User: The target is the membrane iron-sulfur containing protein FtrD-like domain-containing protein from a Peptococcaceae bacterium.

Target sequence: MSSGGELIINKEDITKTASFYPYESNGTYMEIIAVRANDDTVRTALNTCQVCYSSGRGYYEQLGDVLICNNCGNQFTIDQIEKIKGGCNPVPILDDMKTENDDQIAINAESLAAFEPLFANWKR

Starting nanobody, numbered sequentially along the chain: EVQLVESGGGVVQPGGSLRLSCVASRIDYEIELTAWYRQTPGNQRDWLATIARDGSTRYADSVKGRFTVSRDNAKNTVYLQMNSLRPEDTALYYCRDLLLGYWGQGTLVTVSS

Folding the sequences together gives this model.
């Protein structure tokens, strides 16, 4: 589990079944979703959203090709991750928050720290 | 399309204070997660602080205790109160909608004796 540094995601590990990467930023526990979409790209997002993050149930679980929010019950396809923003969609990791080559995605530690307010009460 | 507009920058002496403001261009758009950044010449933008709609905040260590982020939901405005300013705080200051990725154009703060 990564703590305080870059979060490195090896793209060869990522399938159409979402991986939930635990991460600790300055004592704040969070999880990052990585999943392979139908266009063969690896999509990255936070395991919470702007609507449900304070509910204690504001995280996703996968059922088939959708992620389901445990608070509101809304469903989001894997192909929507990073492409549809706002509402109860998983908060995307934007392009300027990470670097990507053929083998890896490296998510910037400072970018993850900026999201800490979403993770105070997101999961009980 | 939403634009963010920063204001409140200016020239101030060391030890002084400034309050920056960030507003969204649309009255019906509510900023859910706002971050402040700054940029000095030749460097990447540095994250300073984040405020969520519920008032939760997080600060970079470099500004903790000197800067305070706050929000006024009735005015759809986020503020950055900067106290005990130092010459190294001289920078272009940006607000950002952290969820959608929108940036403001920046407001210049110069701290000089």
């Amino acid at each position: 589990m990564s703590s305080g540094g870059e979060l490195i995601i090896n793209k060869e590990d990522i399938t159409k079944t979402a991986s939930f990467y635990p991460y600790e930023s300055n004592g704040t526990y969070m999880e990052i979703i990585a999943v392979r979409a139908n266009d063969d790209t690896v999509r990255t997002a936070l395991n919470t959203c702007q609507v449900c993050y304070s509910s204690g149930r504001g995280y996703y679980e996968q059922l088939g090709d959708v992620l389901i929010c445990n608070n509101c019950g809304n469903q989001f396809t894997i192909d929507q991750i990073e492409k549809i923003k706002g509402g109860c969609n998983p908060v995307p990791i934007l392009d300027d928050m990470k670097t990507e080559n053929d083998d890896q995605i490296a998510i910037n530690a400072e970018s993850l720290a900026a999201f800490e307010p979403l993770f105070a009460n997101w999961k009980r | 399309e939403v634009q963010l507009v920063e204001s409140g920058g200016g020239v101030v002496q060391p030890g002084g204070s400034l309050r920056l403001s960030c507003v969204a261009s649309r009255i019906d758009y509510e900023i859910e997660l706002t971050a402040w950044y700054r940029q000095t010449p030749g460097n990447q933008r540095d994250w300073l602080a984040t405020i969520a709609r519920d008032g939760s905040t997080r600060y970079a260590d470099s500004v903790k205790g000197r800067f305070t982020v706050s929000r006024d939901n009735a005015k759809n405005t986020v503020y950055l109160q900067m106290n005990s300013l130092r010459p190294e705080d001289t920078a272009l200051y940006y607000c950002r909608d952290l969820l959608l990725g929108y940036w403001g154009q920046g407001t210049l703060v110069t701290v000089s004796s």

All structures and binding effects here are computed, not measured.

What happens with Leu33→His and Thr57→Ile together in the nanobody?

Model: This mutant is a much poorer predicted binder than the starting design, which remains the parent. Leu33 in CDR1 rests against the target's Phe115 and Leu118. Histidine keeps Leu118 but trades Phe115 for Gln50 and Tyr53. Position 57 in CDR2 only grazes target Pro117 either way. A polar ring may suit the hydrophobic patch badly, but the two mutations cannot be separated.

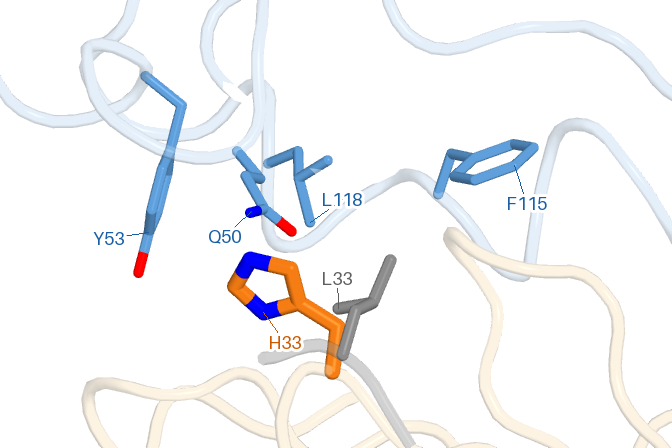
Leu33→His beside target Gln50, Tyr53, Phe115 and Leu118, with the old side chain gray, the new one orange and target residues blue. Here and below, any dashes link polar atoms that lie close in one sampled model; the description keeps to bonds found in a majority of the models.

User: What about Thr50→Val in CDR2?

Model: Predicted binding is far poorer. Thr50 lies against the target's helical Ala114 and Pro117 and hydrogen bonds to the Ala114 backbone. Valine has nearly the same shape and keeps both packing contacts, but has no hydroxyl. The missing hydrogen bond is the likely cost, and a new one between binder Glu32 and target Tyr53 does not make up for it.

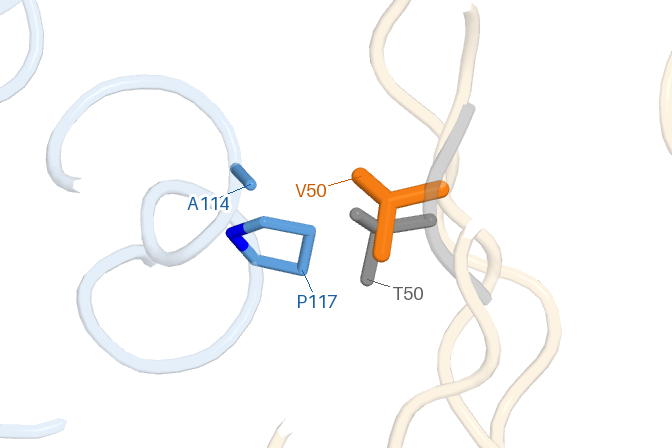
Thr50→Val with target Ala114 and Pro117.

User: And Arg58→Tyr combined with Arg96→Tyr?

Model: The pair gives a much poorer predicted binder. In the parent, Arg58 in CDR2 forms a salt bridge with target Glu116 and touches Asn26 and Pro117, while Arg96 in CDR3 pairs with target Asp96. The mutant cannot be placed reliably on the target. Removing both positive charges is a plausible cause, though each one's share is unknown.

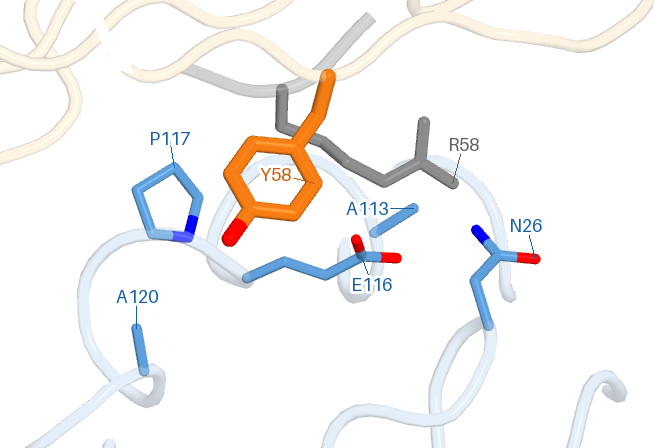
Arg58→Tyr near target Asn26, Glu116 and Pro117.

User: How does Leu98→Phe in CDR3 fare?

Model: It is a far poorer predicted binder. Leu98 fits against the target's Ala114 and Phe115, and with phenylalanine the binding arrangement becomes uncertain. Both side chains are hydrophobic, so I suspect the larger, rigid ring is the wrong shape for this spot.

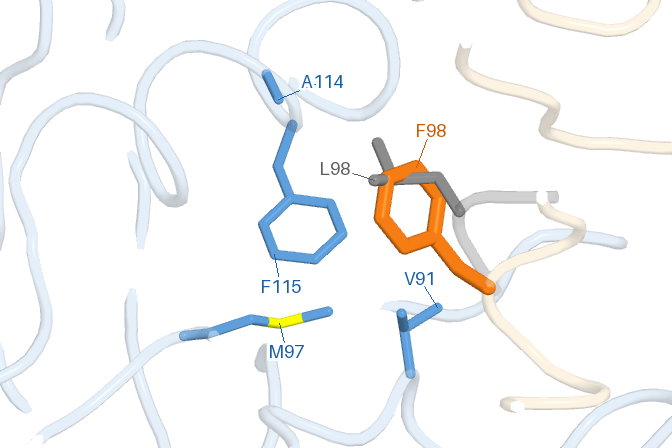
Leu98→Phe among target Val91, Met97, Ala114 and Phe115.

User: What does Ser56→Thr do?

Model: It makes a better predicted binder and becomes the parent. Both serine and threonine at this CDR2 position lean on target Pro117, and binder Arg58 loses its contact with target Asn26. The added methyl may fit the proline ring more snugly, although no new contact explains the gain.

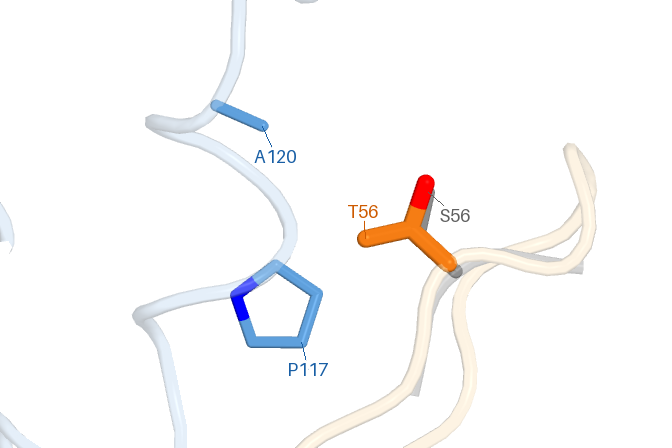
Ser56→Thr beside target Pro117 and Ala120.

User: What if Ala52→Leu comes with Leu98→Tyr?

Model: That mutant is a much poorer predicted binder than the Thr56 parent. Ala52 in CDR2 only brushes the target's Tyr53 and Pro117, while Leu98 sits on Ala114 and Phe115. With both enlarged, no dependable pose emerges. The tyrosine echoes the phenylalanine result, but either mutation could be responsible.

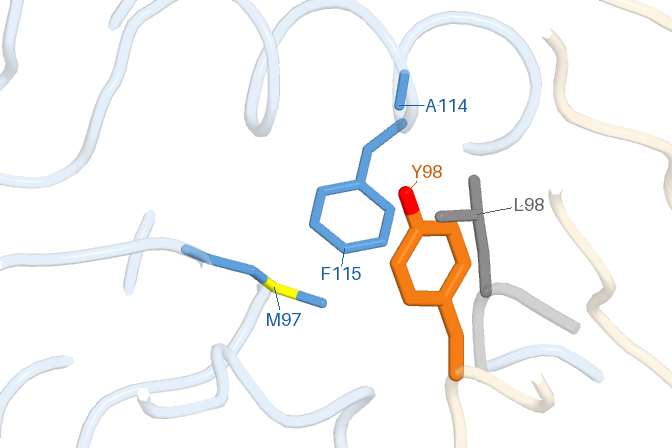
Leu98→Tyr with target Met97, Ala114 and Phe115.

User: And Leu98→Arg alone?

Model: Predicted binding is again far poorer. Leucine's fit against target Ala114 and Phe115 gives way to a complex too uncertain to read contacts from. A long, charged side chain is presumably a bad match for this nonpolar surface.

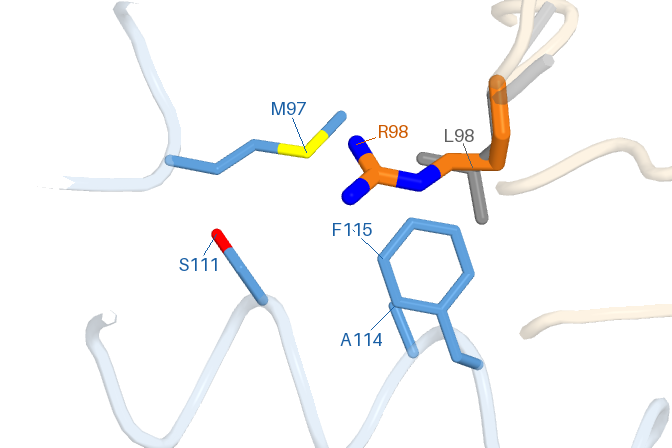
Leu98→Arg near target Met97, Ser111, Ala114 and Phe115.

User: How does Leu98→Phe behave now that the parent has Thr56?

Model: It is still a much poorer predicted binder. Where leucine settles on target Ala114 and Phe115, phenylalanine leaves the nanobody's placement in doubt, just as it does with Ser56.

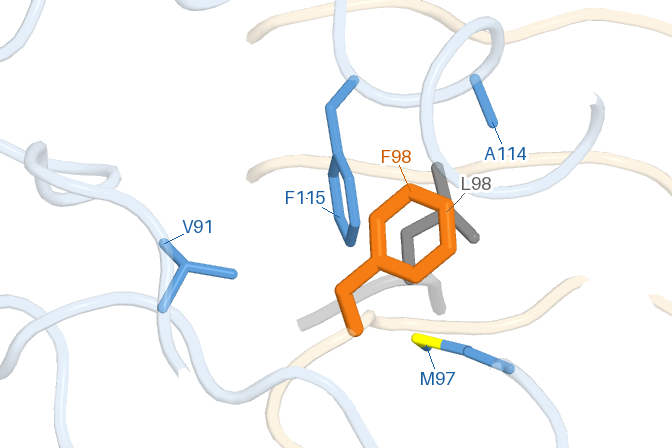
Leu98→Phe shown with target Val91, Met97, Ala114 and Phe115.

User: What about Thr57→Tyr?

Model: The mutant is about as good a predicted binder as the parent, so Thr57 stays. Both side chains make only glancing contact with target Pro117. Room for so large a ring suggests that this position lies mostly outside the interface.

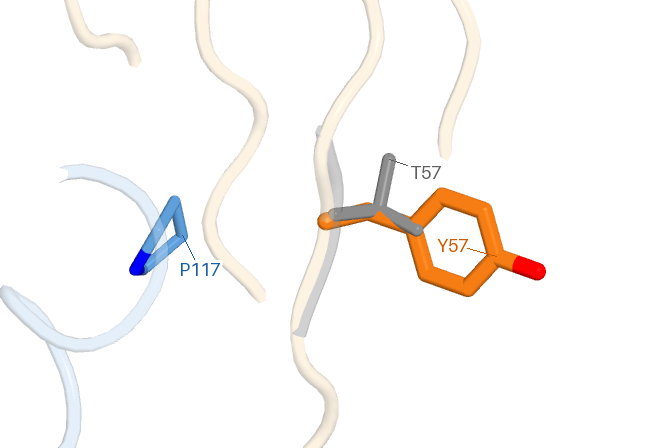
Thr57→Tyr and target Pro117.

User: What comes of Leu100→Arg in CDR3?

Model: A better predicted binder results, and it is the new parent. Leu100 rests on Lys85 in a target loop. Arginine instead lies against neighboring Gly86 and hydrogen bonds to its backbone, while binder Glu32 gains a hydrogen bond to target Gln50. A long side chain with a polar, charged tip may suit this loop better than a purely hydrophobic one.

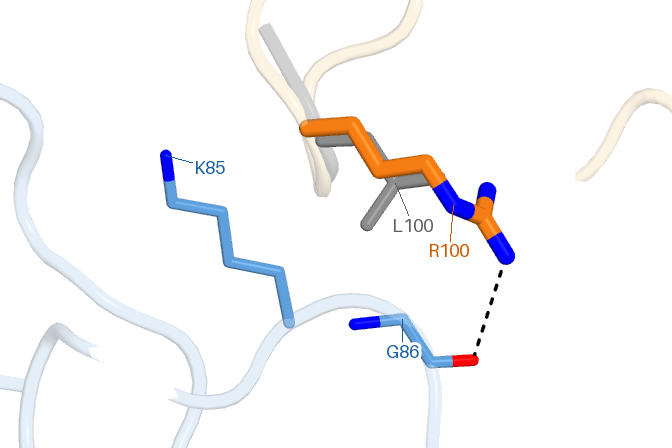
Leu100→Arg beside target Lys85 and Gly86.

User: And Arg100→Ser from there?

Model: Serine makes a poorer predicted binder, so arginine is kept. Position 100 loses its contacts with target Gly86 and instead makes a backbone hydrogen bond with Lys85. Binder Ile-free CDR3 neighbor Leu99 also leaves Gly86, and Glu32 now packs on target Gln50 without hydrogen bonding. Polarity alone seems insufficient, so length or charge probably matters.

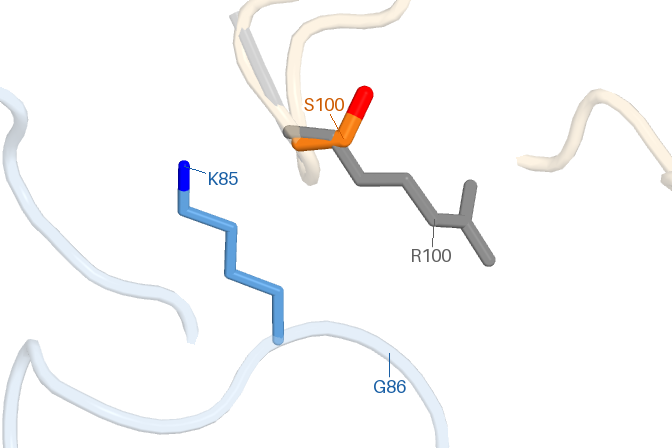
Arg100→Ser with target Lys85 and Gly86.

User: What does Leu98→Phe do in the parent carrying both Thr56 and Arg100?

Model: Once more it gives a far poorer predicted binder. Leucine's contacts with target Ala114 and Phe115 are replaced by no trustworthy arrangement. The same result in three parents points to a problem with the ring itself.

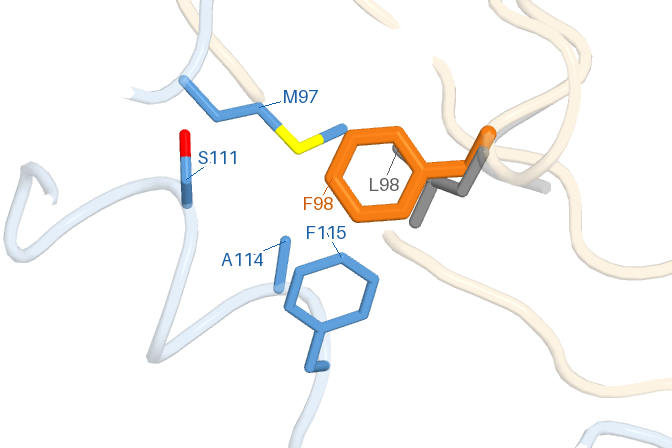
Leu98→Phe near target Met97, Ser111, Ala114 and Phe115.

User: How do Ile31→Leu and Leu99→Ile do together?

Model: They yield a better predicted binder, and both carry forward. Position 31 in CDR1 has no consistent target contact before or after. At 99 in CDR3, isoleucine keeps the target's Gln50 and Val91 but drops Gly86. Binder Glu32 goes from hydrogen bonding to packing with target Gln50, and Arg100 loses its hydrogen bond to target Gly86. These contacts do not explain the gain, and neither mutation can be credited alone.

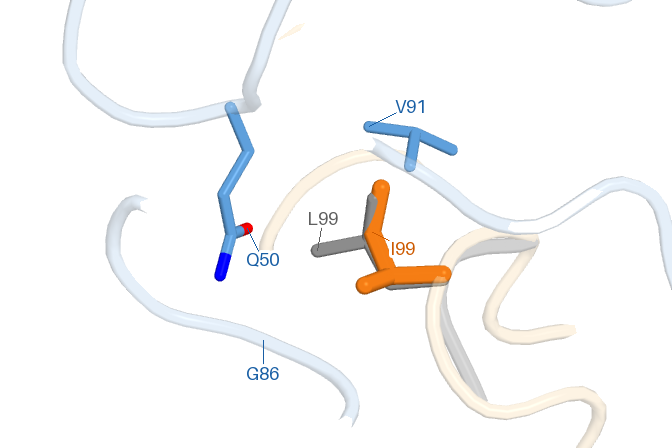
Leu99→Ile among target Gln50, Gly86 and Val91.

User: What about Asp54→Asn in CDR2?

Model: Predicted binding is essentially unchanged, and the parent keeps Asp54. Aspartate packs against target Tyr53 and hydrogen bonds to it through both backbone and side chain. Asparagine retains the packing and the backbone bond, so the charge and the side-chain bond appear dispensable.

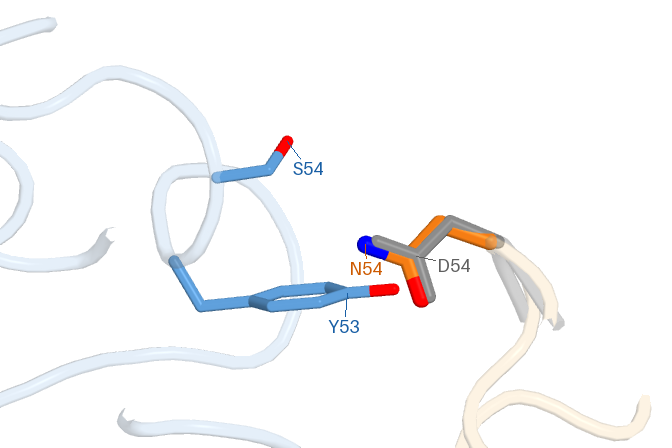
Asp54→Asn beside target Tyr53 and Ser54.

User: And Arg100→Lys?

Model: This is an equally good predicted binder, near enough, and Arg100 stays. In this parent, arginine only skims the target's Gln50, Lys85, Gly86, Gly87 and Leu94, whereas lysine packs against Lys85. Their shared length and positive charge may count for more than any particular hydrogen bond.

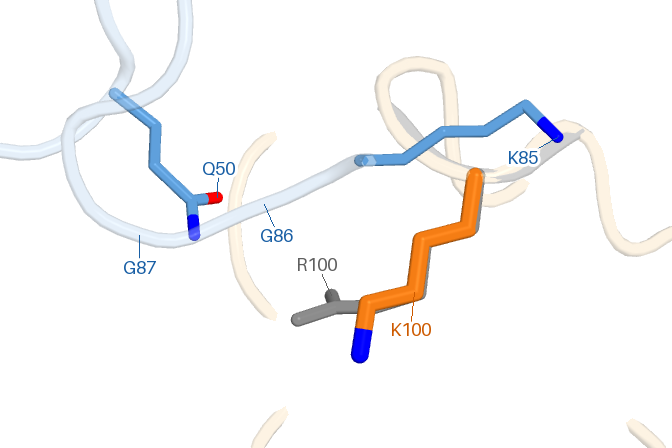
Arg100→Lys with target Gln50, Lys85, Gly86 and Gly87.

User: What is the effect of Leu33→Ile?

Model: The mutant roughly matches the parent as a predicted binder and is not carried forward. Isoleucine holds on to target Leu118 but loses Phe115, while binder Ile99 picks up target Lys85. Either branched hydrophobic residue seems to serve, and losing Phe115 is probably not enough to explain the earlier histidine mutant.

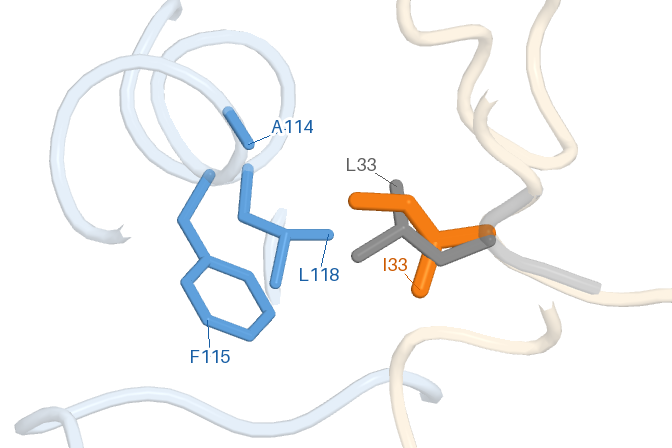
Leu33→Ile near target Ala114, Phe115 and Leu118.

User: How about Arg96→His?

Model: Histidine gives a poorer predicted binder. The binder's Arg96 forms a salt bridge with the target's Asp96, which the shorter, mostly neutral histidine hardly reaches. That suggests this charge pair contributes in its own right.

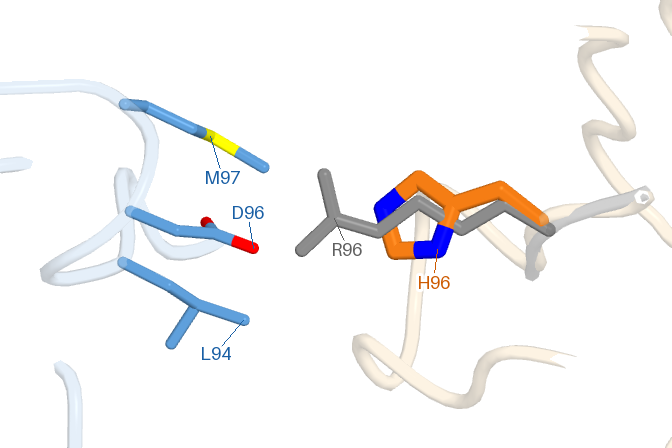
Arg96→His with target Leu94, Asp96 and Met97.

User: What happens with Thr50→Leu plus Asp54→Glu?

Model: Together they make a much poorer predicted binder. Leu50 still touches target Ala114 but loses the hydrogen bond to it and the Pro117 contact. Glu54 gives up both hydrogen bonds to target Tyr53 and only brushes it and Pro117. The binder's framework Trp47 also loses its backbone hydrogen bond to target Glu110 and its packing on Ala113. The longer side chains may shift the whole nanobody, though the blame cannot be divided.

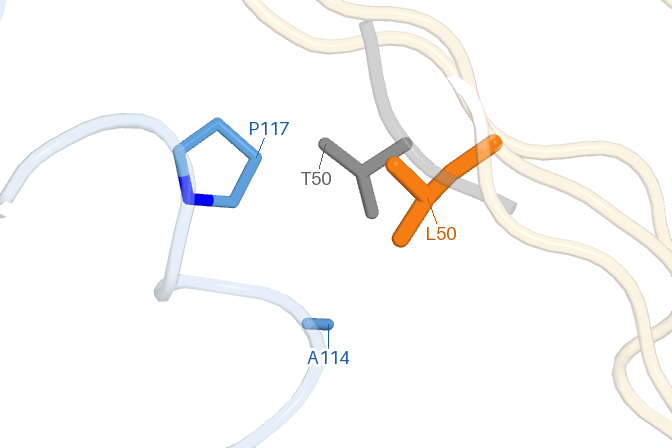
Thr50→Leu beside target Ala114 and Pro117.

User: And Ala52→Tyr?

Model: It is a far poorer predicted binder. Ala52 packs on target Tyr53 in this parent. Tyrosine keeps that contact, reaches Leu118 and hydrogen bonds to the Gln50 backbone, but binder Asp54 loses its packing and backbone hydrogen bond with target Tyr53. The bulky ring seems to make its contacts at a neighbor's expense.

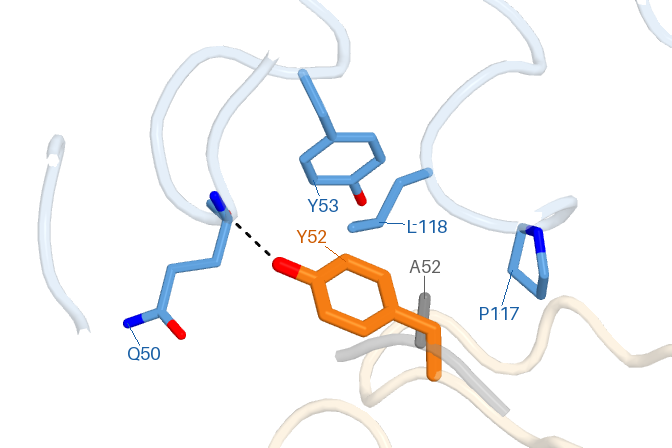
Ala52→Tyr among target Gln50, Tyr53, Pro117 and Leu118.

User: Which design is best overall, and what does this target want?

Model: The best carries Ile31→Leu, Ser56→Thr, Leu99→Ile and Leu100→Arg. It is a far better predicted binder than the start, with a confidently modelled interface.

Its sequence is: EVQLVESGGGVVQPGGSLRLSCVASRIDYELELTAWYRQTPGNQRDWLATIARDGTTRYADSVKGRFTVSRDNAKNTVYLQMNSLRPEDTALYYCRDLIRGYWGQGTLVTVSS

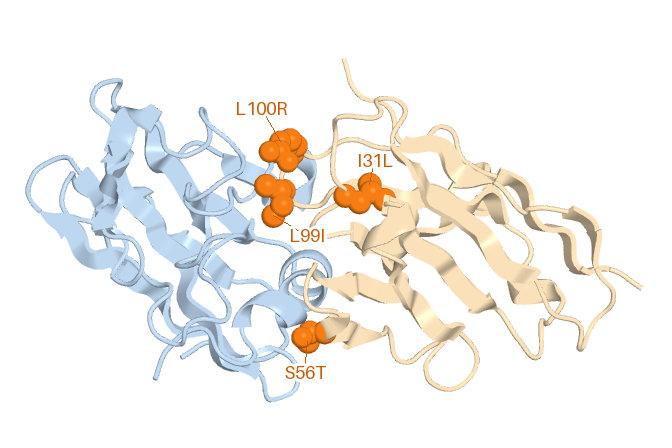
The whole final complex, with the target pale blue, the binder pale orange and side chains that differ from the start as orange spheres.

The predictions favor a close fit along the target's helical stretch from Glu110 to Leu118. The binder wants leucine at 98 against Ala114 and Phe115, threonine at 50 to hydrogen bond with the Ala114 backbone, threonine at 56 on Pro117, and leucine or isoleucine at 33 on Leu118. Binder Trp47 also lies along this helix, but is never varied. Arginine at 96 is favored opposite target Asp96, and Arg58 pairs with target Glu116, though it is not tested alone.

Facing the target's loops, the predictions favor a small residue at 52 and aspartate or asparagine at 54, both against Tyr53. A branched hydrophobic residue at 99 covers target Gln50 and Val91, and arginine or lysine suits 100 near target Lys85 and Gly86. Binder position 57 appears tolerant. The changes to avoid are aromatic or charged residues at 98, bulk at 52, loss of the hydroxyl at 50, and shorter, uncharged residues at 96 or 100.